# Mutating a minibinder against a RimI-like acetylase

The target is a ribosomal protein S18 acetylase RimI-like enzyme from Micrococcales. Its binding site spans several strands, a helix and neighbouring loops.

Target sequence: MPALPSARIRPASVLDAAALARVHQQGWRETYRDRVPETVYTERDHTLEGQWAARLADPGDTHTWIAERDGEAVGLASARATGPGQVRPLELTLLYVLAAEQGRRTGLHLLRLAVGDAPCFLWVVEDNDRAVAFYRRQGFELDGARREQAAHGLLPEVRMVR

Starting binder, 68 residues: MDAAERRLYKYIGVIDTVARGGHEELRIVIPLSVLREARAAAEPFRDDPEYREKYRALDRLVRELEAE

The binder meets this site with its first helix and the following loop, which pairs backbone to backbone with a target strand. All structures and effects on binding here are computed, not measured.

Each step mutates the reference, meaning the best design so far, initially the starting binder. Target residues are labelled as such; all others are the binder's.

## Step 1: K10A and D16E

K10A with D16E on the target: probable impairment of predicted binding. Alanine packs against target H63 but loses lysine's hydrogen bonds to target G60 and H63. The longer E16 still bonds to the backbone of target D117, while I28 leaves target L113. Neither mutation is kept.

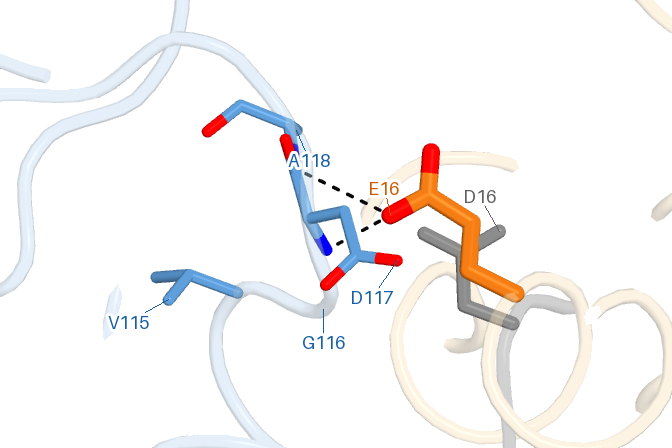
D16E beside target G116, D117 and A118, with the old side chain gray, the new one orange and target residues blue. Each close-up shows one of several predicted models, with close polar atoms joined by dashes; only those that persist from model to model count as bonds in the text.

## Step 2: G13R, D16L and T17W

Predicted consequence of these three mutations: greatly weakened binding. Where glycine only grazes the target, R13 presses against target L113 and V115. The binder shifts, positions 16 and 17 lose steady contact, and Y9 loses its packing. Added bulk may keep the helix from seating.

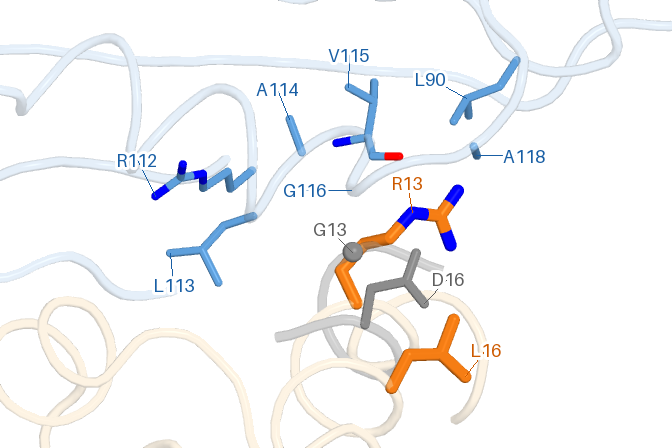
G13R and D16L near target L113, V115 and G116.

## Step 3: I12T and D16E

As long as I12T and D16E are included, the binder is expected to underperform the reference. Smaller, polar threonine gives up isoleucine's hydrophobic contacts with target V115 and A118. E16 keeps the hydrogen bond to the backbone of target D117, but not aspartate's packing. Either loss could matter.

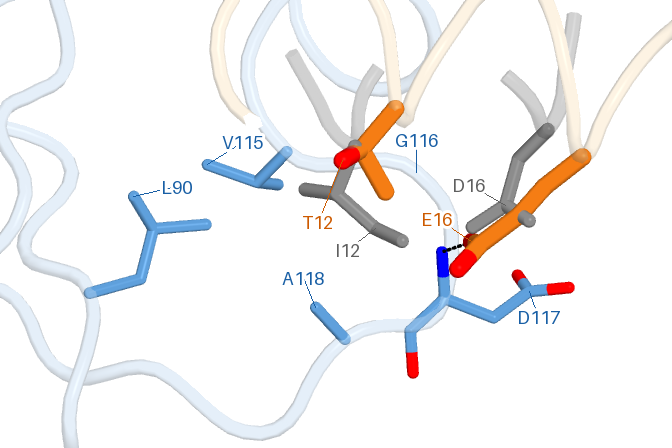
I12T and D16E beside target V115, D117 and A118.

## Step 4: G13Q and I28E

G13Q with I28E on the target: a large predicted impairment. Q13 bonds to the backbone of target G116, and E28 trades packing on target L113 for hydrogen bonds. The binder moves, pulling Y9 off target P89 and A118, and I12 off target V115. The new bonds apparently cannot compensate.

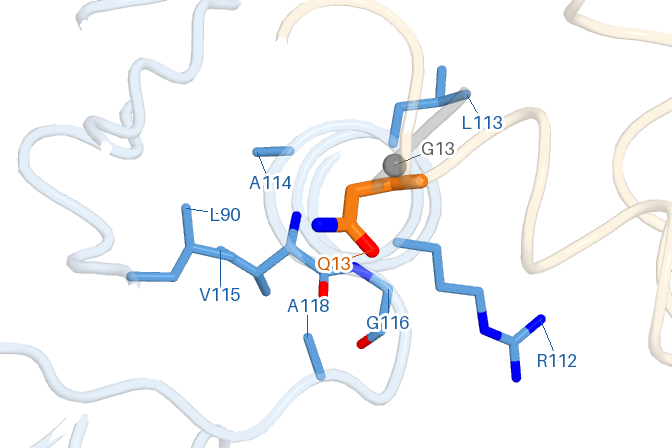
G13Q among target L113, A114, V115 and G116.

## Step 5: M1W, K10A and D16T

Computed consequence of this trio: weakened binding. W1 settles against target A81 and P89, but positions 10 and 16 lose their hydrogen bonds, and Y9 and I12 both leave target A118. Extra packing at the binder's tip seems a poor exchange.

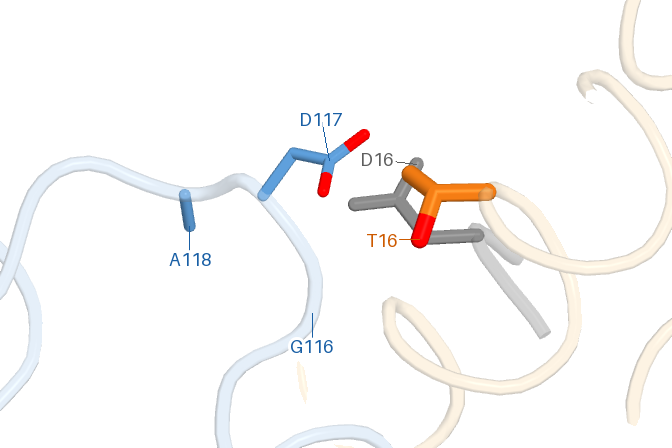
D16T beside target G116, D117 and A118.

## Step 6: Y9M and G13W

With Y9M and G13W included, the binder is predicted to fall far behind the reference. It cannot be placed reliably on the target, so contacts offer no explanation. Crowding by tryptophan and loss of the tyrosine ring are both possible causes.

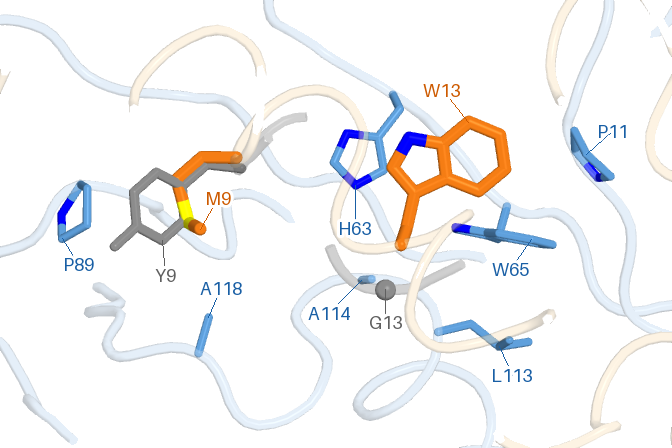
Y9M and G13W with target H63, W65, P89 and L113.

## Step 7: K10H and I12F

K10H with I12F on the target: probable impairment, as modelled. H10 keeps its backbone hydrogen bond to target H63 but loses the bond to target G60. F12 touches target A118 but no longer target V115, suggesting that a flat ring fits less well than branched isoleucine.

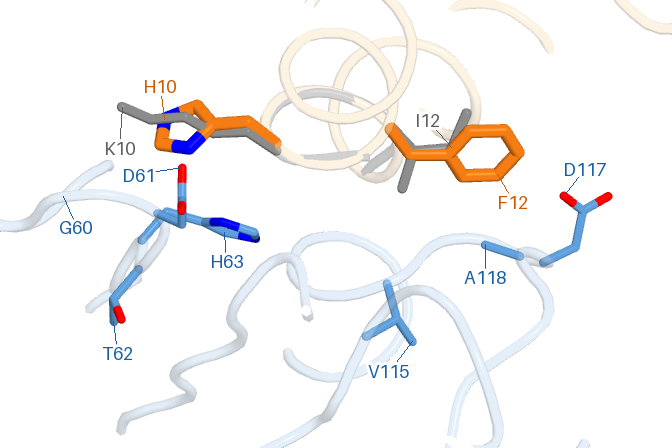
K10H and I12F with target G60, H63, V115 and A118.

## Step 8: Y9N, G13F and I28L

Predicted consequence of this combination: roughly preserved binding. N9 makes no lasting contact, L28 bonds to target R8 through backbone, and the binder shifts. F13 lies against target R112, L113 and G116, while Y11 gains target P11 and W65, perhaps offsetting the lost packing. Bulk at position 13 can therefore be tolerated, though the reference stays unchanged.

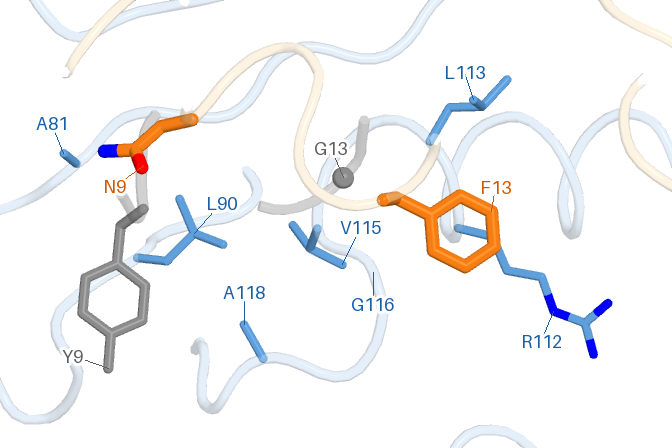
G13F and Y9N near target L90, R112, L113 and G116.

## Step 9: R6M and I28F

As long as R6M and I28F are included, predicted binding tracks the reference closely. M6 replaces the salt bridge to target D61 with packing, and F28 leaves target L113. New contacts from V29 to target I9 and V34 to target W65 may compensate. Neither mutation is kept.

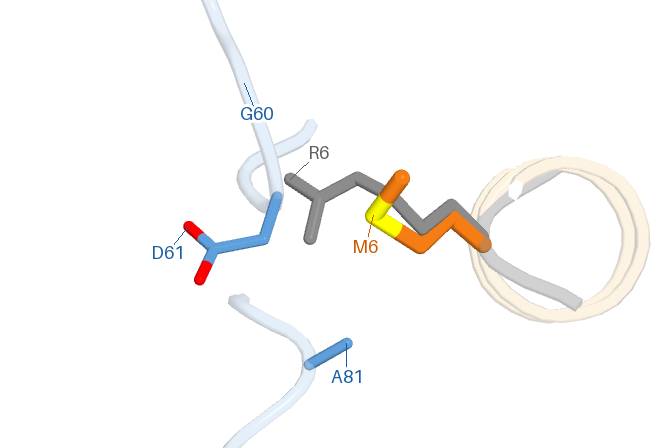
R6M near target G60, D61 and A81, with the old binder laid onto the new pose.

## Step 10: E25P and R27G

E25P with R27G on the target: probable improvement in computed binding. Position 25 has no steady contact before or after. G27 gives up packing on target R8 but keeps the backbone pairing with target I9. Removing arginine from beside another arginine may ease repulsion, although the two mutations' effects cannot be separated. This variant becomes the reference.

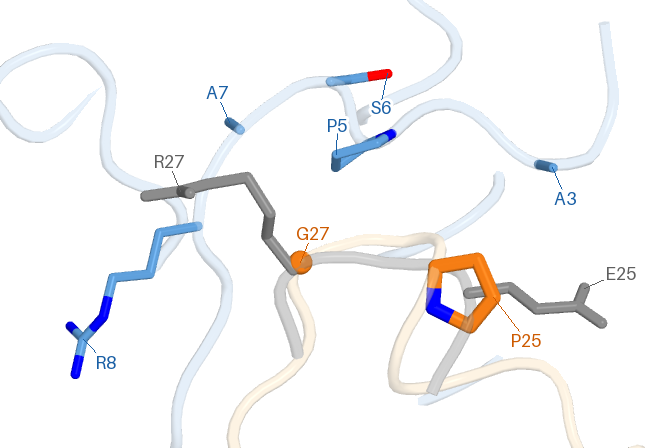
R27G and E25P beside target S6, A7 and R8.

## Step 11: T17L, L26P and V34Y

Modelled consequence of these mutations: strengthened binding. In the second helix, Y34 packs against target P11 and W65, a surface valine hardly reaches. L17 only brushes target L113, and P26 gives up target H109. The aromatic packing is a plausible cause, though proline may also stiffen the loop. All three carry forward.

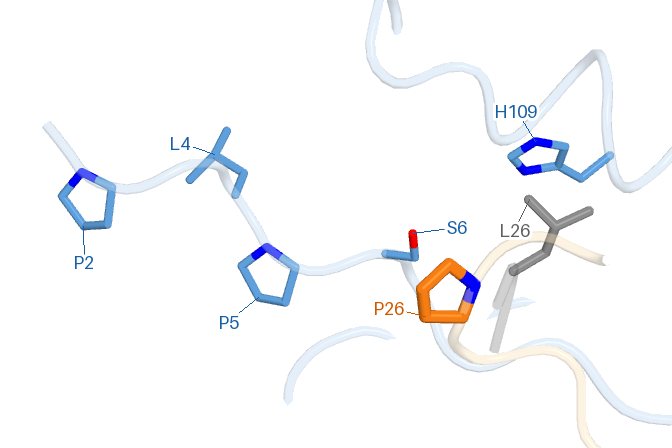
L26P near target P5, S6 and H109.

## Step 12: I12L and Y34D

With I12L and Y34D included, the binder is expected to underperform the reference by a wide margin. Leucine, branched differently from isoleucine, loses target V115 and only skims target A118. D34 keeps target P11 but loses target W65, placing a charge by a nonpolar surface. Both hydrophobic patches thus lose packing at once.

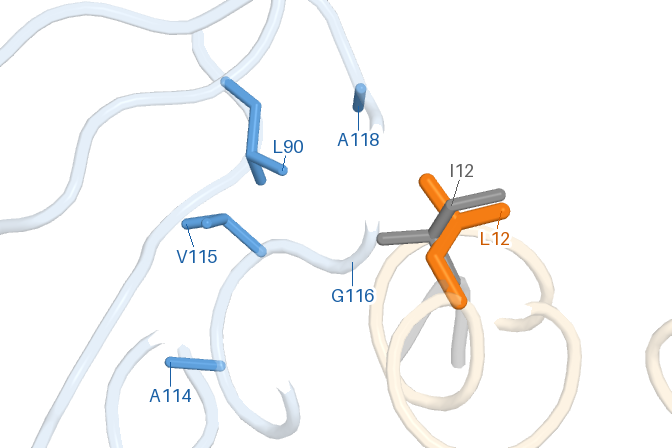
I12L beside target V115, G116 and A118.

## Step 13: Y9Q and I28F

Y9Q with I28F on the target: a predicted impairment. Q9 touches target A81 and L90 but loses target P89 and A118, while F28 swaps target L113 for target I9. Since I28F is tolerated in step 9, suspicion falls on losing tyrosine, though step 8 loses it without a net cost.

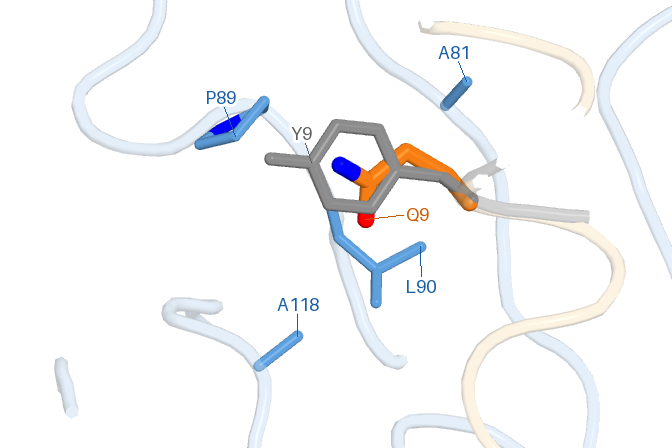
Y9Q among target A81, P89, L90 and A118.

## Step 14: D16P and L17V

Expected consequence of D16P and L17V: weakened binding. P16 loses aspartate's contacts with target G116 and D117, and the salt bridge from R20 to target D117 disappears. V17, like leucine, scarcely reaches target L113. Proline lacks a backbone amide hydrogen and may distort the helix.

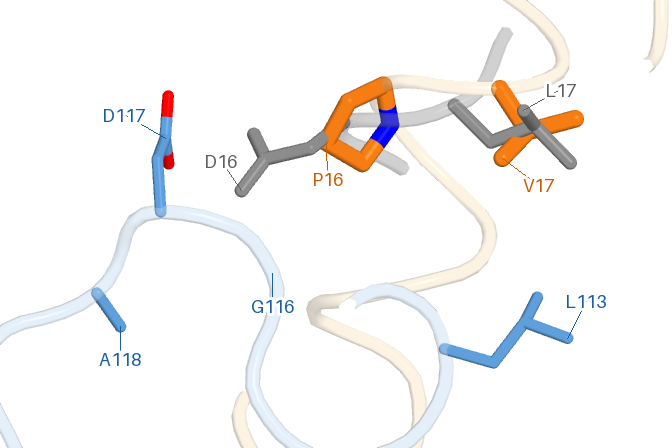
D16P and L17V near target L113, G116 and D117.

## Step 15: K10L and D16L

As long as K10L and D16L are included, predicted binding trails the reference. L10 packs against target D61, H63 and R80, and L16 against target G116 and D117. However, aspartate's hydrogen bond is gone, as is the salt bridge from R6 to target D61. Nonpolar contact seems an incomplete substitute.

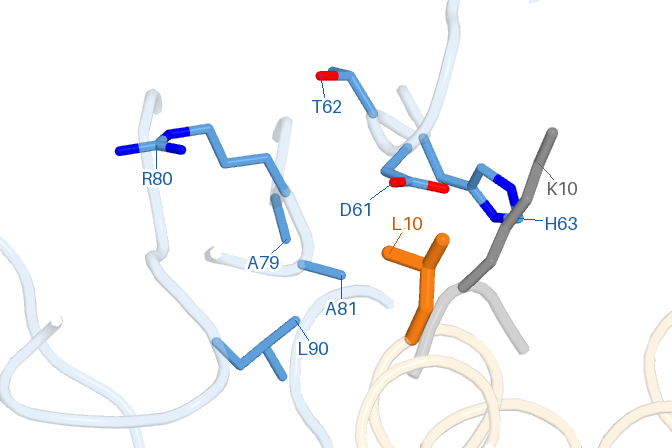
K10L beside target D61, H63 and R80.

## Step 16: L17T and P25E

L17T with P25E on the target: probable improvement in modelled binding. Both restore starting residues. T17 again packs against target L113, E25 grazes target H109, and I28 gains target I9 and H109. The smaller threonine or a freer loop may allow a closer fit. This becomes the reference.

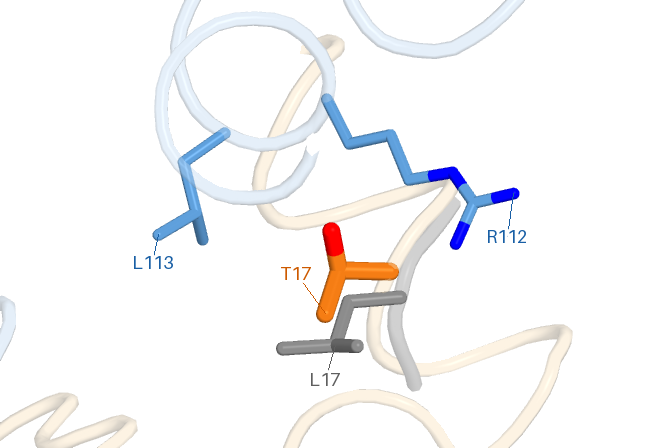
L17T beside target R112 and L113.

## Step 17: K10Y and I30V

Predicted consequence of K10Y and I30V: preserved binding. Y10 loses the bond to target G60 but keeps its backbone bond to target H63, and its packing across target D61, T62 and H63 may make up the difference. V30 still rests on target W65. The reference stays.

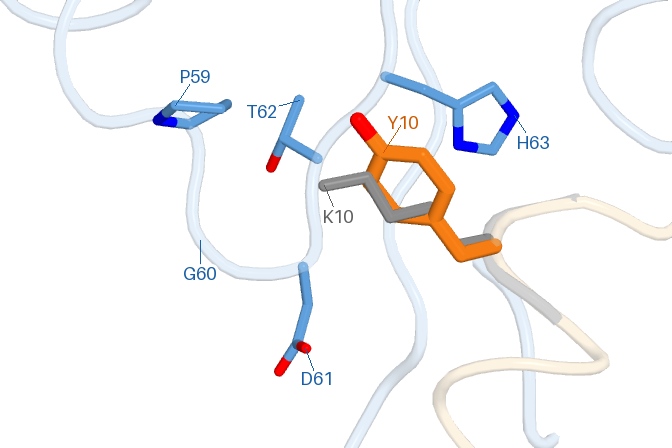
K10Y beside target G60, D61, T62 and H63.

## Step 18: G27Q and I28E

With G27Q and I28E included, the binder is expected to underperform the reference. Q27 keeps the backbone pairing and adds contacts with target S6 and A7. E28 bonds to target H109 but loses target I9. Placing a carboxylate against nonpolar target L113 may cost more than these contacts return.

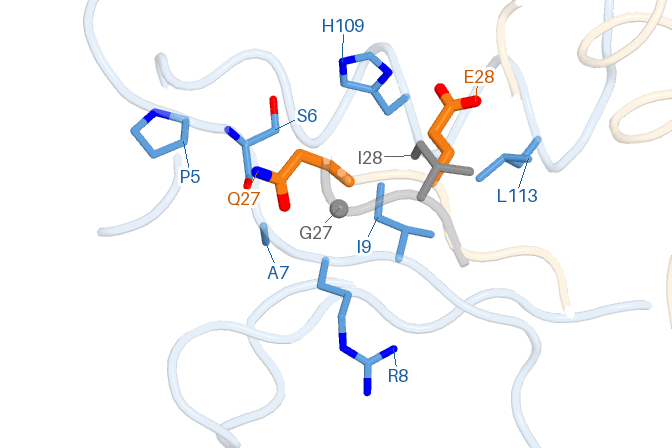
G27Q and I28E near target S6, A7, I9, H109 and L113.

## The resulting design: L26P, R27G and V34Y

The best design comes from step 16 and ranks far above the start, with a confidently predicted interface.

Final sequence: MDAAERRLYKYIGVIDTVARGGHEEPGIVIPLSYLREARAAAEPFRDDPEYREKYRALDRLVRELEAE

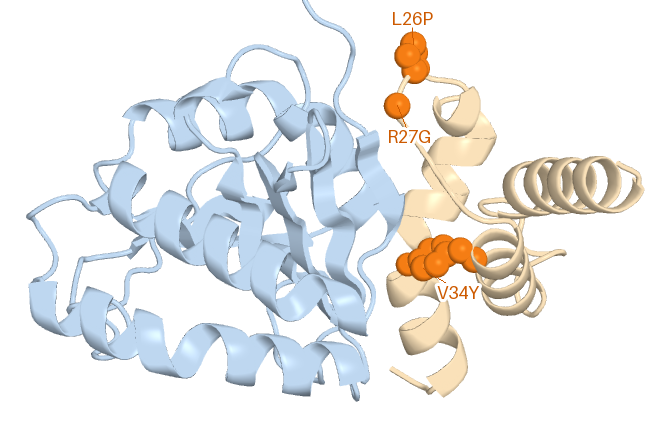
The whole complex, with the target pale blue, the binder pale orange and side chains that differ from the start as orange spheres.

## What this target wants

Because mutations always arrive in groups, preferences at single positions are inferences. On the first helix, the predictions favor aromatic Y9 against target P89, L90 and A118, branched I12 against target V115 and A118, and compact T17 against target L113. They also favor D16 bonding to the backbone of target D117: despite the like charges, every variant replacing it ranks lower. Position 10 accepts lysine or tyrosine against target H63, while the salt bridge from R6 appears replaceable.

Further along, the predictions favor P26, backbone pairing of G27 and V29 with target I9, hydrophobic I28 against target L113, and nonpolar or aromatic side chains at 30, 31 and 34 over target P11 and W65.

They disfavor acidic residues at 28 or 34 and replacements for I12 or D16. Glycine is the safest choice at 13, where larger side chains come with a shifted or uncertain pose and, except in the phenylalanine variant, much weaker predicted binding.